Interviewer: What is the target?

Designer: Archaeal eL18, a protein of the large ribosomal subunit. The site spans helices, loops and a strand near the C-terminus, mixing lysines and arginines with tyrosines and isoleucines.

Interviewer: Here is the target sequence: MVKRTGPTNVHLRKLIRFLERASNENEARIWRYVAELLSKPTRQKIEVNLGKIDRYTKEGDIIVVPGKVLGVGKLTKRVTIAAWKFSENASLKARRSGANVITIEELVKSNPTGSNIKIII

And the starting minibinder: QPVKKSDGKYFSDDQQDAMFDAAMALGLDKEIQNEFYRKVDFEATADENFDAFMAIVEAKRAAQ

A model of the two together, with the target as the first chain:
Amino acid sequence: MVKRTGPTNVHLRKLIRFLERASNENEARIWRYVAELLSKPTRQKIEVNLGKIDRYTKEGDIIVVPGKVLGVGKLTKRVTIAAWKFSENASLKARRSGANVITIEELVKSNPTGSNIKIII
Amino acid sequence: QPVKKSDGKYFSDDQQDAMFDAAMALGLDKEIQNEFYRKVDFEATADENFDAFMAIVEAKRAAQ
């Protein structure tokens, strides 16, 4: 029986393996790229503020952040945001703006080929 | 492979902004990202992958 080293490590590793499998099964290298970005050392983790998401999206866009979404800035577009983590402030502000806040696993299951998805880093 | 765990594998903020700005200016950001992800080299440096992305941008610009 494999011992858990911690919930975050286990869940992140499972997500990474899920993405690698999804990439192969659907011939969708976007998921392999997302998995690679999630595999970054901690000091190079991706963190994206809502303001950057707003700048690089249009109404109705579906985006993935392979890291953590932070709450600085204003989100004026109703977009779907999938991420590994959201700060509490980011999650609240995004939902108040009418955004759909989901997990990366949920995004892959709903759109396995990754068509029409932007990566914001 | 000397850059396997190098900081040079990940785009700088300036590179990210340049890539996103250029793709959006053409109105082809989703198409350009899709082509890039199909060809991205996970063993390449950030500079090499940046050049690959911008080459796609230039090819799309030339085709317009």

How is binding judged?

Designer: Every structure and outcome is computed, and nothing is measured. Each trial modifies the best design so far, called the reference.

Interviewer: The first trial makes D7S and F42D. Binder D7 pairs with target R43 and hydrogen-bonds to Q44, while binder F42 rests against target R29, R32 and Y33. Improvement or regression?

Designer: A large predicted regression, with no reliable pose. A salt bridge and an aromatic contact are removed together, so either could be responsible.

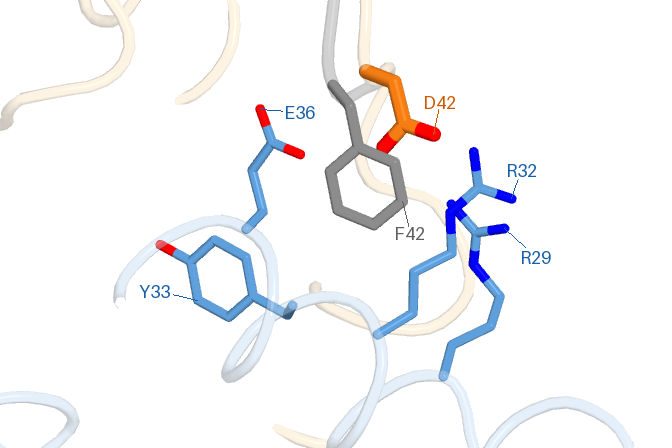
F42D overlaid on the earlier pose, with the old side chain gray, the new one orange, and target R29, R32, Y33 and E36 blue. These views use one predicted model apiece and draw its polar contacts as dashes; the description keeps to bonds found in a majority of the models.

Interviewer: Would K9S with Q16E hurt the grip? Binder K9 pairs with target E36; binder Q16 hydrogen-bonds to target K52 and touches I121.

Designer: Yes, predicted binding weakens sharply, and the placement becomes uncertain. Serine cannot keep the salt bridge, though the glutamate may share the blame.

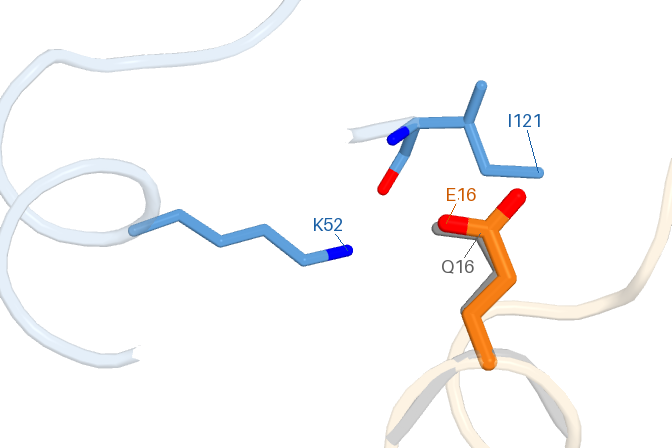
Q16E overlaid on the earlier pose, near target K52 and I121.

Interviewer: Now K9R, Q33Y and V40M. Binder K9 has that salt bridge, Q33 hydrogen-bonds to target I119's backbone, and V40's backbone bonds to target R29. Better or worse?

Designer: Much better in the prediction, and this becomes the reference. Binder R9 lies against target K40 despite their like charges, binder Y33 meets target K118, and binder M40 keeps the backbone bond while reaching target Y33. Binder D13 replaces D17 as partner to target K52. Added packing may explain the gain, but no substitution is isolated.

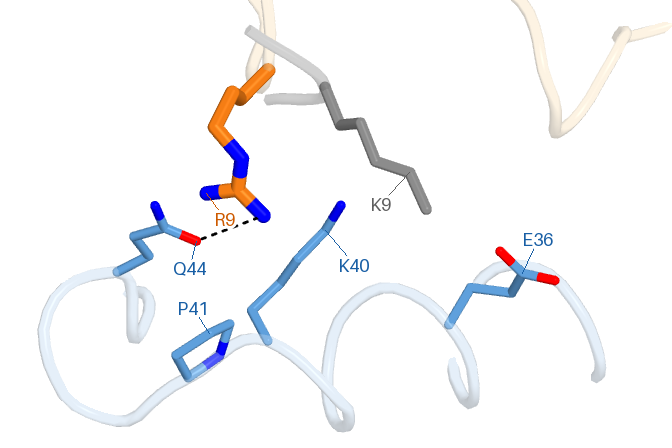
K9R among target E36, K40, P41 and Q44.

Interviewer: Tag F20L, K30L and Y33I together as better, worse or tie. Binder F20 contacts target R55, Y56, T57 and K118; binder K30 touches target N116; binder Y33 touches target K118.

Designer: Worse, by a wide predicted margin, without a trustworthy pose. Smaller aliphatic side chains may fail to cover what the rings did.

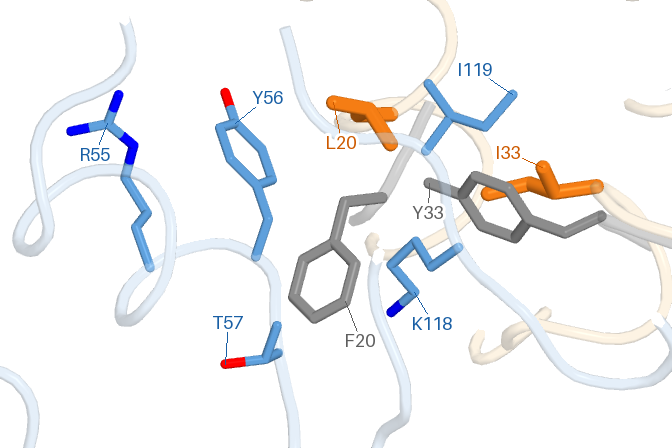
F20L and Y33I near target R55, Y56, T57 and K118.

Interviewer: Does F42D alone strengthen the hold? Binder F42 still sits against target R29, R32 and Y33.

Designer: No, modelled binding gets far weaker, and no dependable pose emerges. Aspartate might seem suited to arginines, but this spot apparently wants a ring against their side chains and the tyrosine.

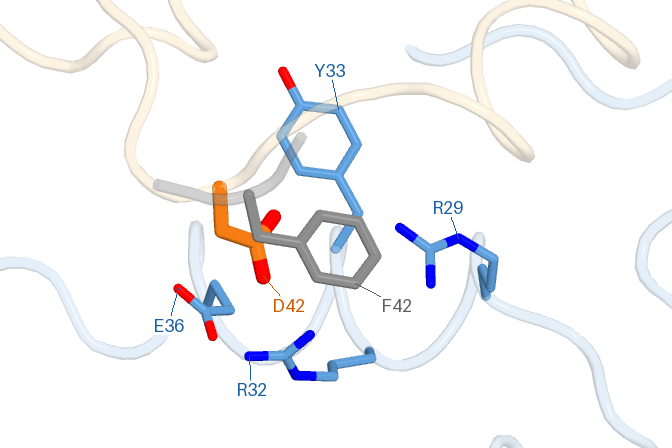
F42D overlaid on the earlier pose, beside target R29, R32 and Y33.

Interviewer: How would the binder fare with D29E, K30S and R38K? Its D29 pairs with target K58 and K118, its K30 touches target N116, and its R38 backbone bonds to target R29.

Designer: Likely far worse than the reference. Binder K38 keeps the backbone bond, but E29 pairs only with target K58, and binder S30 just grazes target N116. Binder F20 also loses target T57 and K118. Even conserving charge may not preserve the geometry.

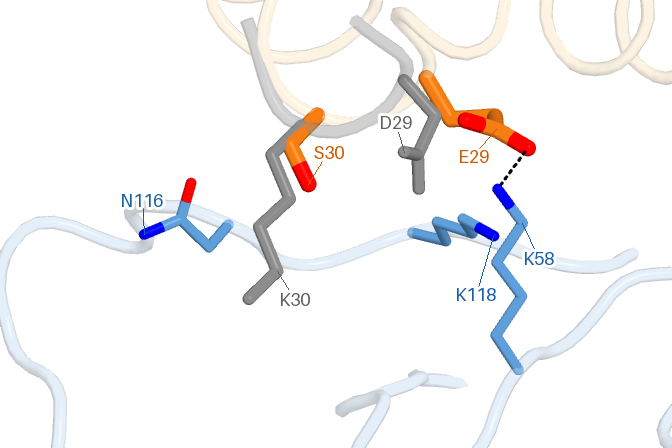
D29E and K30S beside target K58, N116 and K118.

Interviewer: Take N34Y with Y37V. Binder N34 hydrogen-bonds to target N116; binder Y37 lies against target I30, Y33 and I119, bonding to I119's backbone. Improvement or regression?

Designer: A steep predicted regression, with the pose unresolved. Valine lacks tyrosine's reach and hydroxyl, while a ring may crowd the asparagine's place.

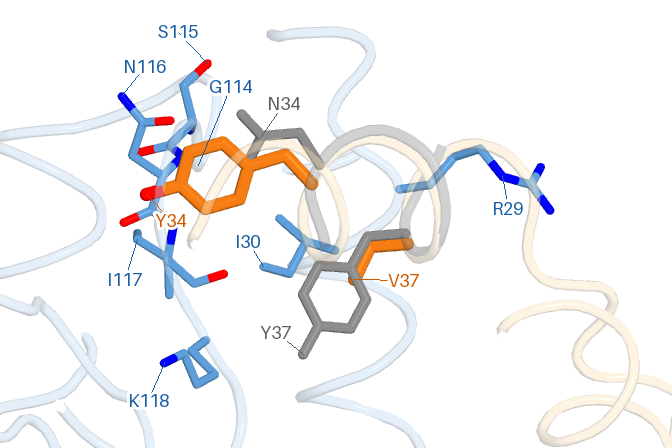
Y37V and N34Y overlaid on the earlier pose, near target I30 and N116.

Interviewer: Would F42N, replacing the ring against target R29, R32 and Y33, hurt the grip?

Designer: Yes, severely in the model, which finds no convincing placement. Neutral asparagine fails like aspartate, suggesting that lost packing matters more than added charge.

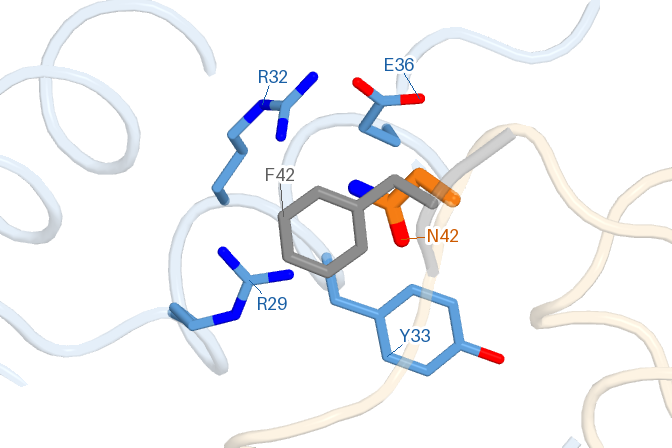
F42N overlaid on the earlier pose, beside target R29, R32 and Y33.

Interviewer: Better or worse after Y10I, Q16Y and D17Q? Binder Y10 contacts target L37, K40, Q44 and I46; binder Q16 contacts target Y56 and I121; binder D17 bonds to target R55 and Y56.

Designer: Worse, the prediction says. Binder I10 only brushes target I121. Binder Y16 meets target K52 and Y56 and keeps a bond to I121's backbone. Binder Q17 merely touches target Y56, and binder D21 loses target R55 too. Thinner packing and lost salt bridges plausibly both contribute.

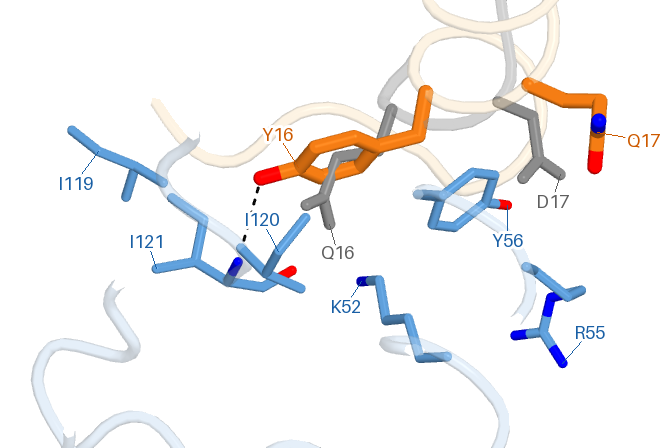
Q16Y and D17Q near target K52, R55, Y56 and I121.

Interviewer: How would you tag Y10A, F20I and Y37M? These binder rings lie around target I46, Y56 and I119, respectively.

Designer: Worse, drastically so in the prediction, with no settled pose. Too much contact surface probably disappears at once.

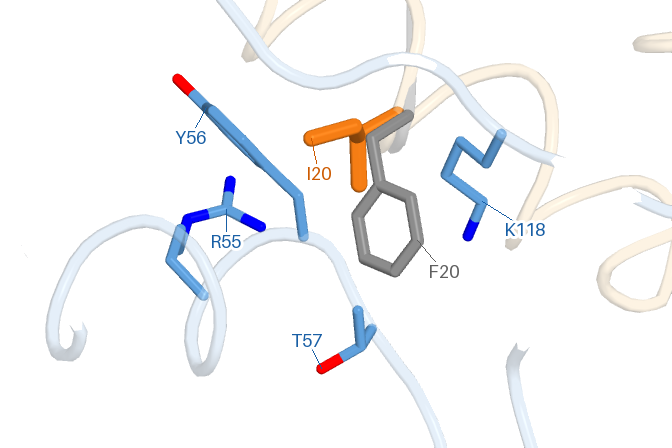
F20I overlaid on the earlier pose, near target R55, Y56, T57 and K118.

Interviewer: Does K30H with M40V strengthen the hold? Binder K30 touches target N116, and binder M40 contacts target R29 and Y33.

Designer: Yes, predicted binding strengthens, and both carry forward. Binder H30 keeps target N116 and adds a hydrogen bond to K58, while the restored binder V40 retains methionine's contacts. Removing a positive charge near target lysines may help, though the substitutions are not tested separately.

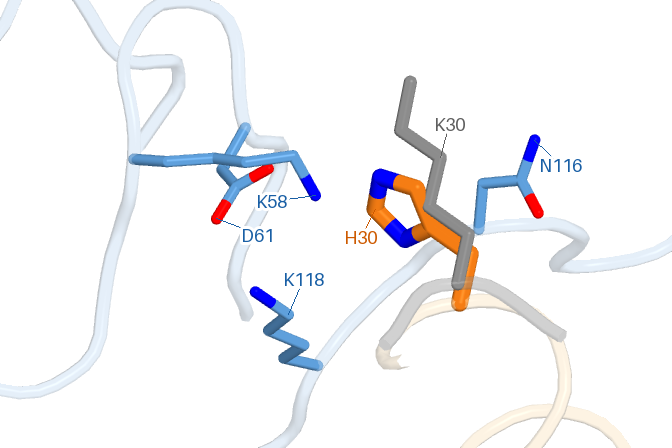
K30H among target K58, D61, N116 and K118.

Interviewer: How would N34I fare? Binder N34 hydrogen-bonds to both the side chain and backbone of target N116.

Designer: Likely far worse than the reference, and the pose is no longer credible. Isoleucine's side chain cannot hydrogen-bond, so the amide appears to be an anchor.

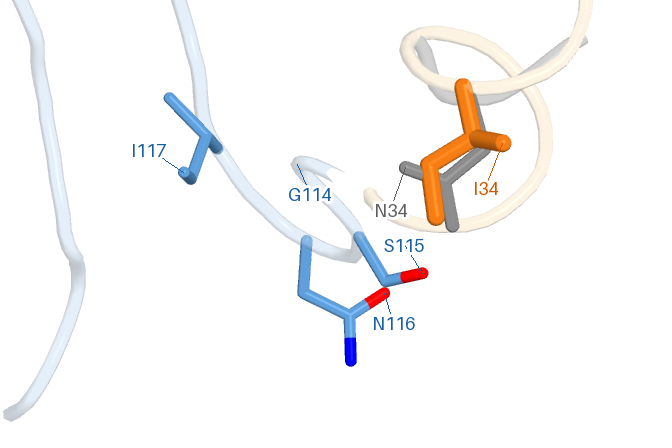
N34I overlaid on the earlier pose, beside target G114, S115, N116 and I117.

Interviewer: Is Y10L an improvement or a regression? Binder Y10 touches target L37, K40, Q44, I46 and I121, and bonds to Q44's backbone.

Designer: A predicted improvement, and the new reference. Binder L10 gives up the hydrogen bond and nestles against target T42, I46 and I121. Leucine's shape seems to suit this largely nonpolar patch. The earlier isoleucine and alanine came with other substitutions, so they are harder to judge.

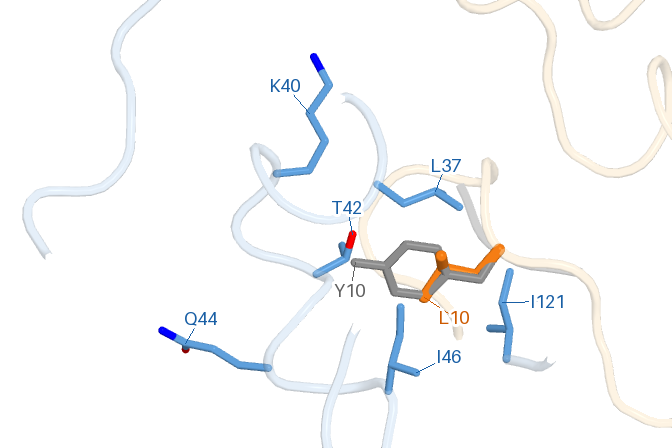
Y10L near target T42, Q44, I46 and I121.

Interviewer: Would D7G with D21Q hurt the grip? Binder D7 touches target T42, and binder D21 pairs with target R55.

Designer: No, predicted binding holds about steady, so the reference stays. Neither new residue keeps a stable contact, and binder D17 loses its hydrogen bond to target Y56. These contacts look dispensable.

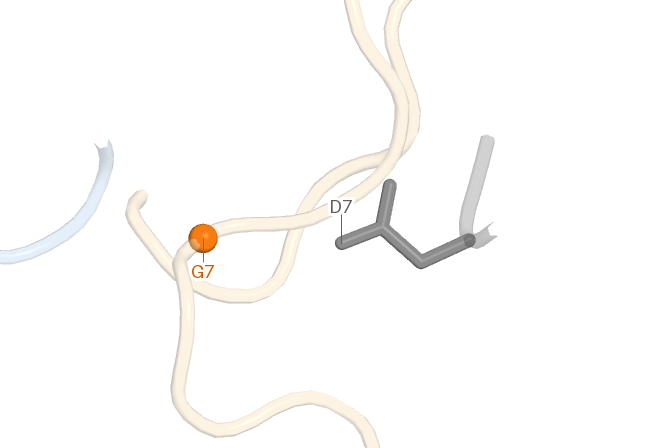
D7G with the old binder overlaid on the new pose, and no target residue close enough to draw.

Interviewer: Better or worse after V40I and F42D? Binder V40 contacts target R29 and Y33; binder F42 touches those plus R32 and E36.

Designer: Far worse, apparently, and the modelled pose changes. Binder I40 touches target R29 without the backbone bond, and binder D42 scarcely reaches target R32. Losing the ring is probably sufficient, as before.

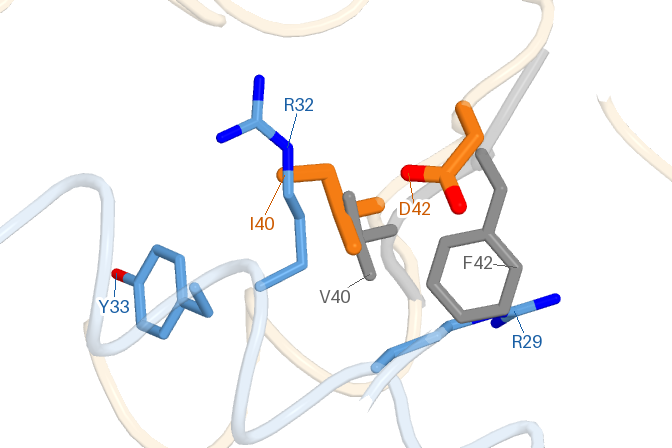
F42D and V40I near target R29, R32 and Y33, with the old binder overlaid on the new pose.

Interviewer: What tag do F20D, D29E and N34D get? Binder F20 lies against target Y56 and T57, binder D29 pairs with target K58 and K118, and binder N34 bonds to target N116.

Designer: Worse, by a large computed margin, with no firm placement. Extra acid apparently cannot replace a ring and an amide, even on this basic surface.

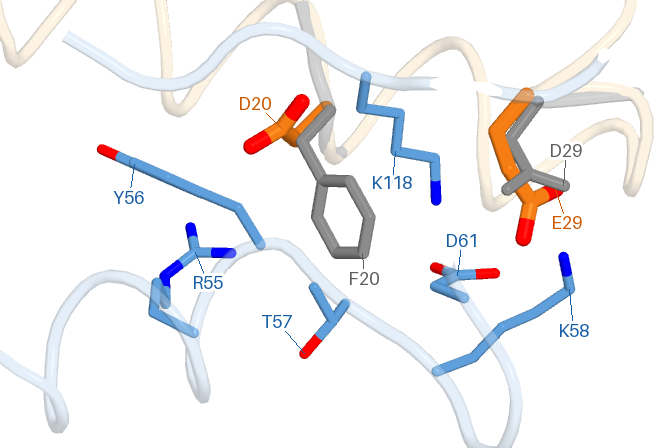
D29E and F20D overlaid on the earlier pose, near target Y56, T57, K58 and K118.

Interviewer: Do Y33F, Y37R and V40L strengthen the hold? Binder Y33 touches target K118, binder Y37 covers target I30, Y33 and I119, and binder V40 contacts target R29 and Y33.

Designer: No, predicted binding gets much weaker, and the pose is doubtful. Arginine facing isoleucines is a plausible culprit, though it is not isolated.

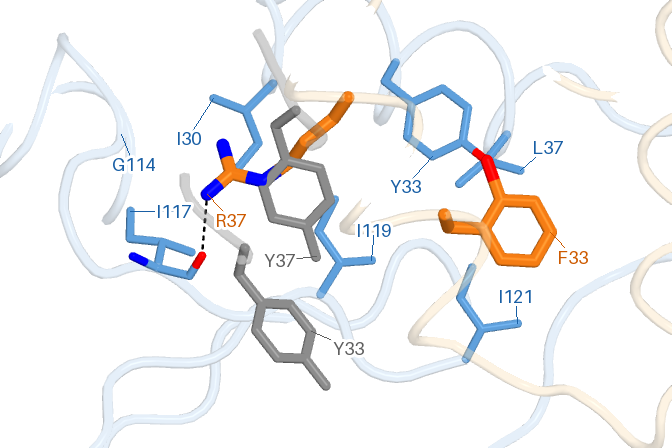
Y37R and Y33F near target I30, Y33, I117 and I119.

Interviewer: How would F20Y, K39E and F42W fare? Binder F20 meets target Y56 and T57, binder K39 has no lasting contact, and binder F42 meets target R29, R32, Y33 and E36.

Designer: Likely far worse than the reference, with no reliable pose. Larger aromatics may not fit, but the charge reversal clouds that reading.

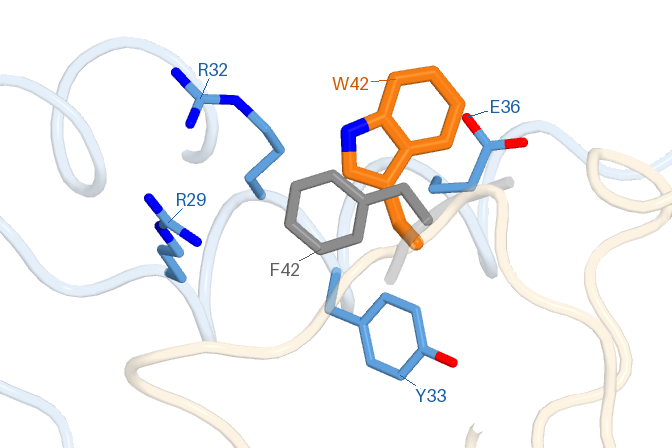
F42W beside target R29, R32, Y33 and E36.

Interviewer: Are Y33M and R38L an improvement or a regression? Binder Y33 touches target K118, and binder R38's backbone bonds to target R29.

Designer: Neither; predicted binding is on par, and the reference stays. Binder M33 skims target I117 and K118, and binder L38 skims target R29. Binder F20 trades target T57 for K118, so neighbouring adjustments may compensate.

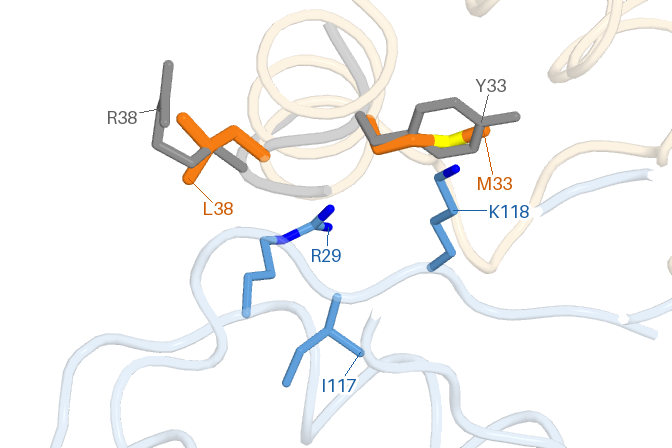
Y33M and R38L near target R29, I117 and K118.

Interviewer: Which design is best overall?

Designer: The one carrying K9R, Y10L, K30H and Q33Y, predicted to bind far better than the start, with a confident interface: QPVKKSDGRLFSDDQQDAMFDAAMALGLDHEIYNEFYRKVDFEATADENFDAFMAIVEAKRAAQ

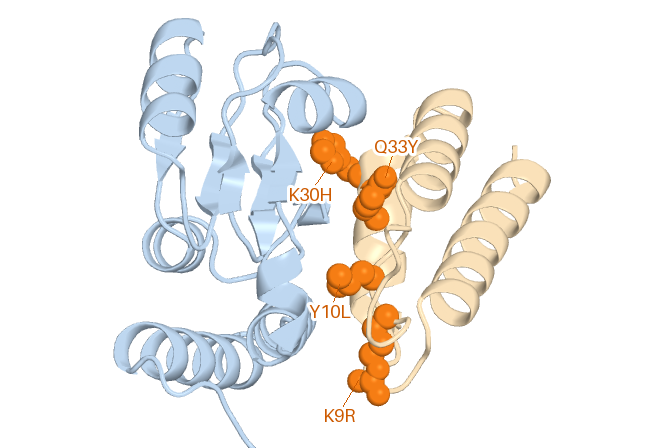
The final complex, with the target pale blue, the binder pale orange, and side chains differing from the start as orange spheres.

Interviewer: What does this target want from a binder?

Designer: The predictions favor well-fitted packing supported by specific hydrogen bonds. Single substitutions give the clearest evidence: phenylalanine at binder 42 against target R29, R32 and Y33, asparagine at binder 34 for target N116, and leucine at binder 10 against target I46 and I121.

Combined substitutions suggest keeping binder F20 against target Y56, binder Y37 against target I30 and I119, and binder D29 between target K58 and K118. They also favor binder H30, which bonds to target K58 and D61 in the final model. Binder positions 7, 21, 33 and 38 appear more tolerant.

The predictions argue against small polar residues at binder 42, a nonpolar residue at binder 34, and trading packed rings for acids simply because the target is positively charged.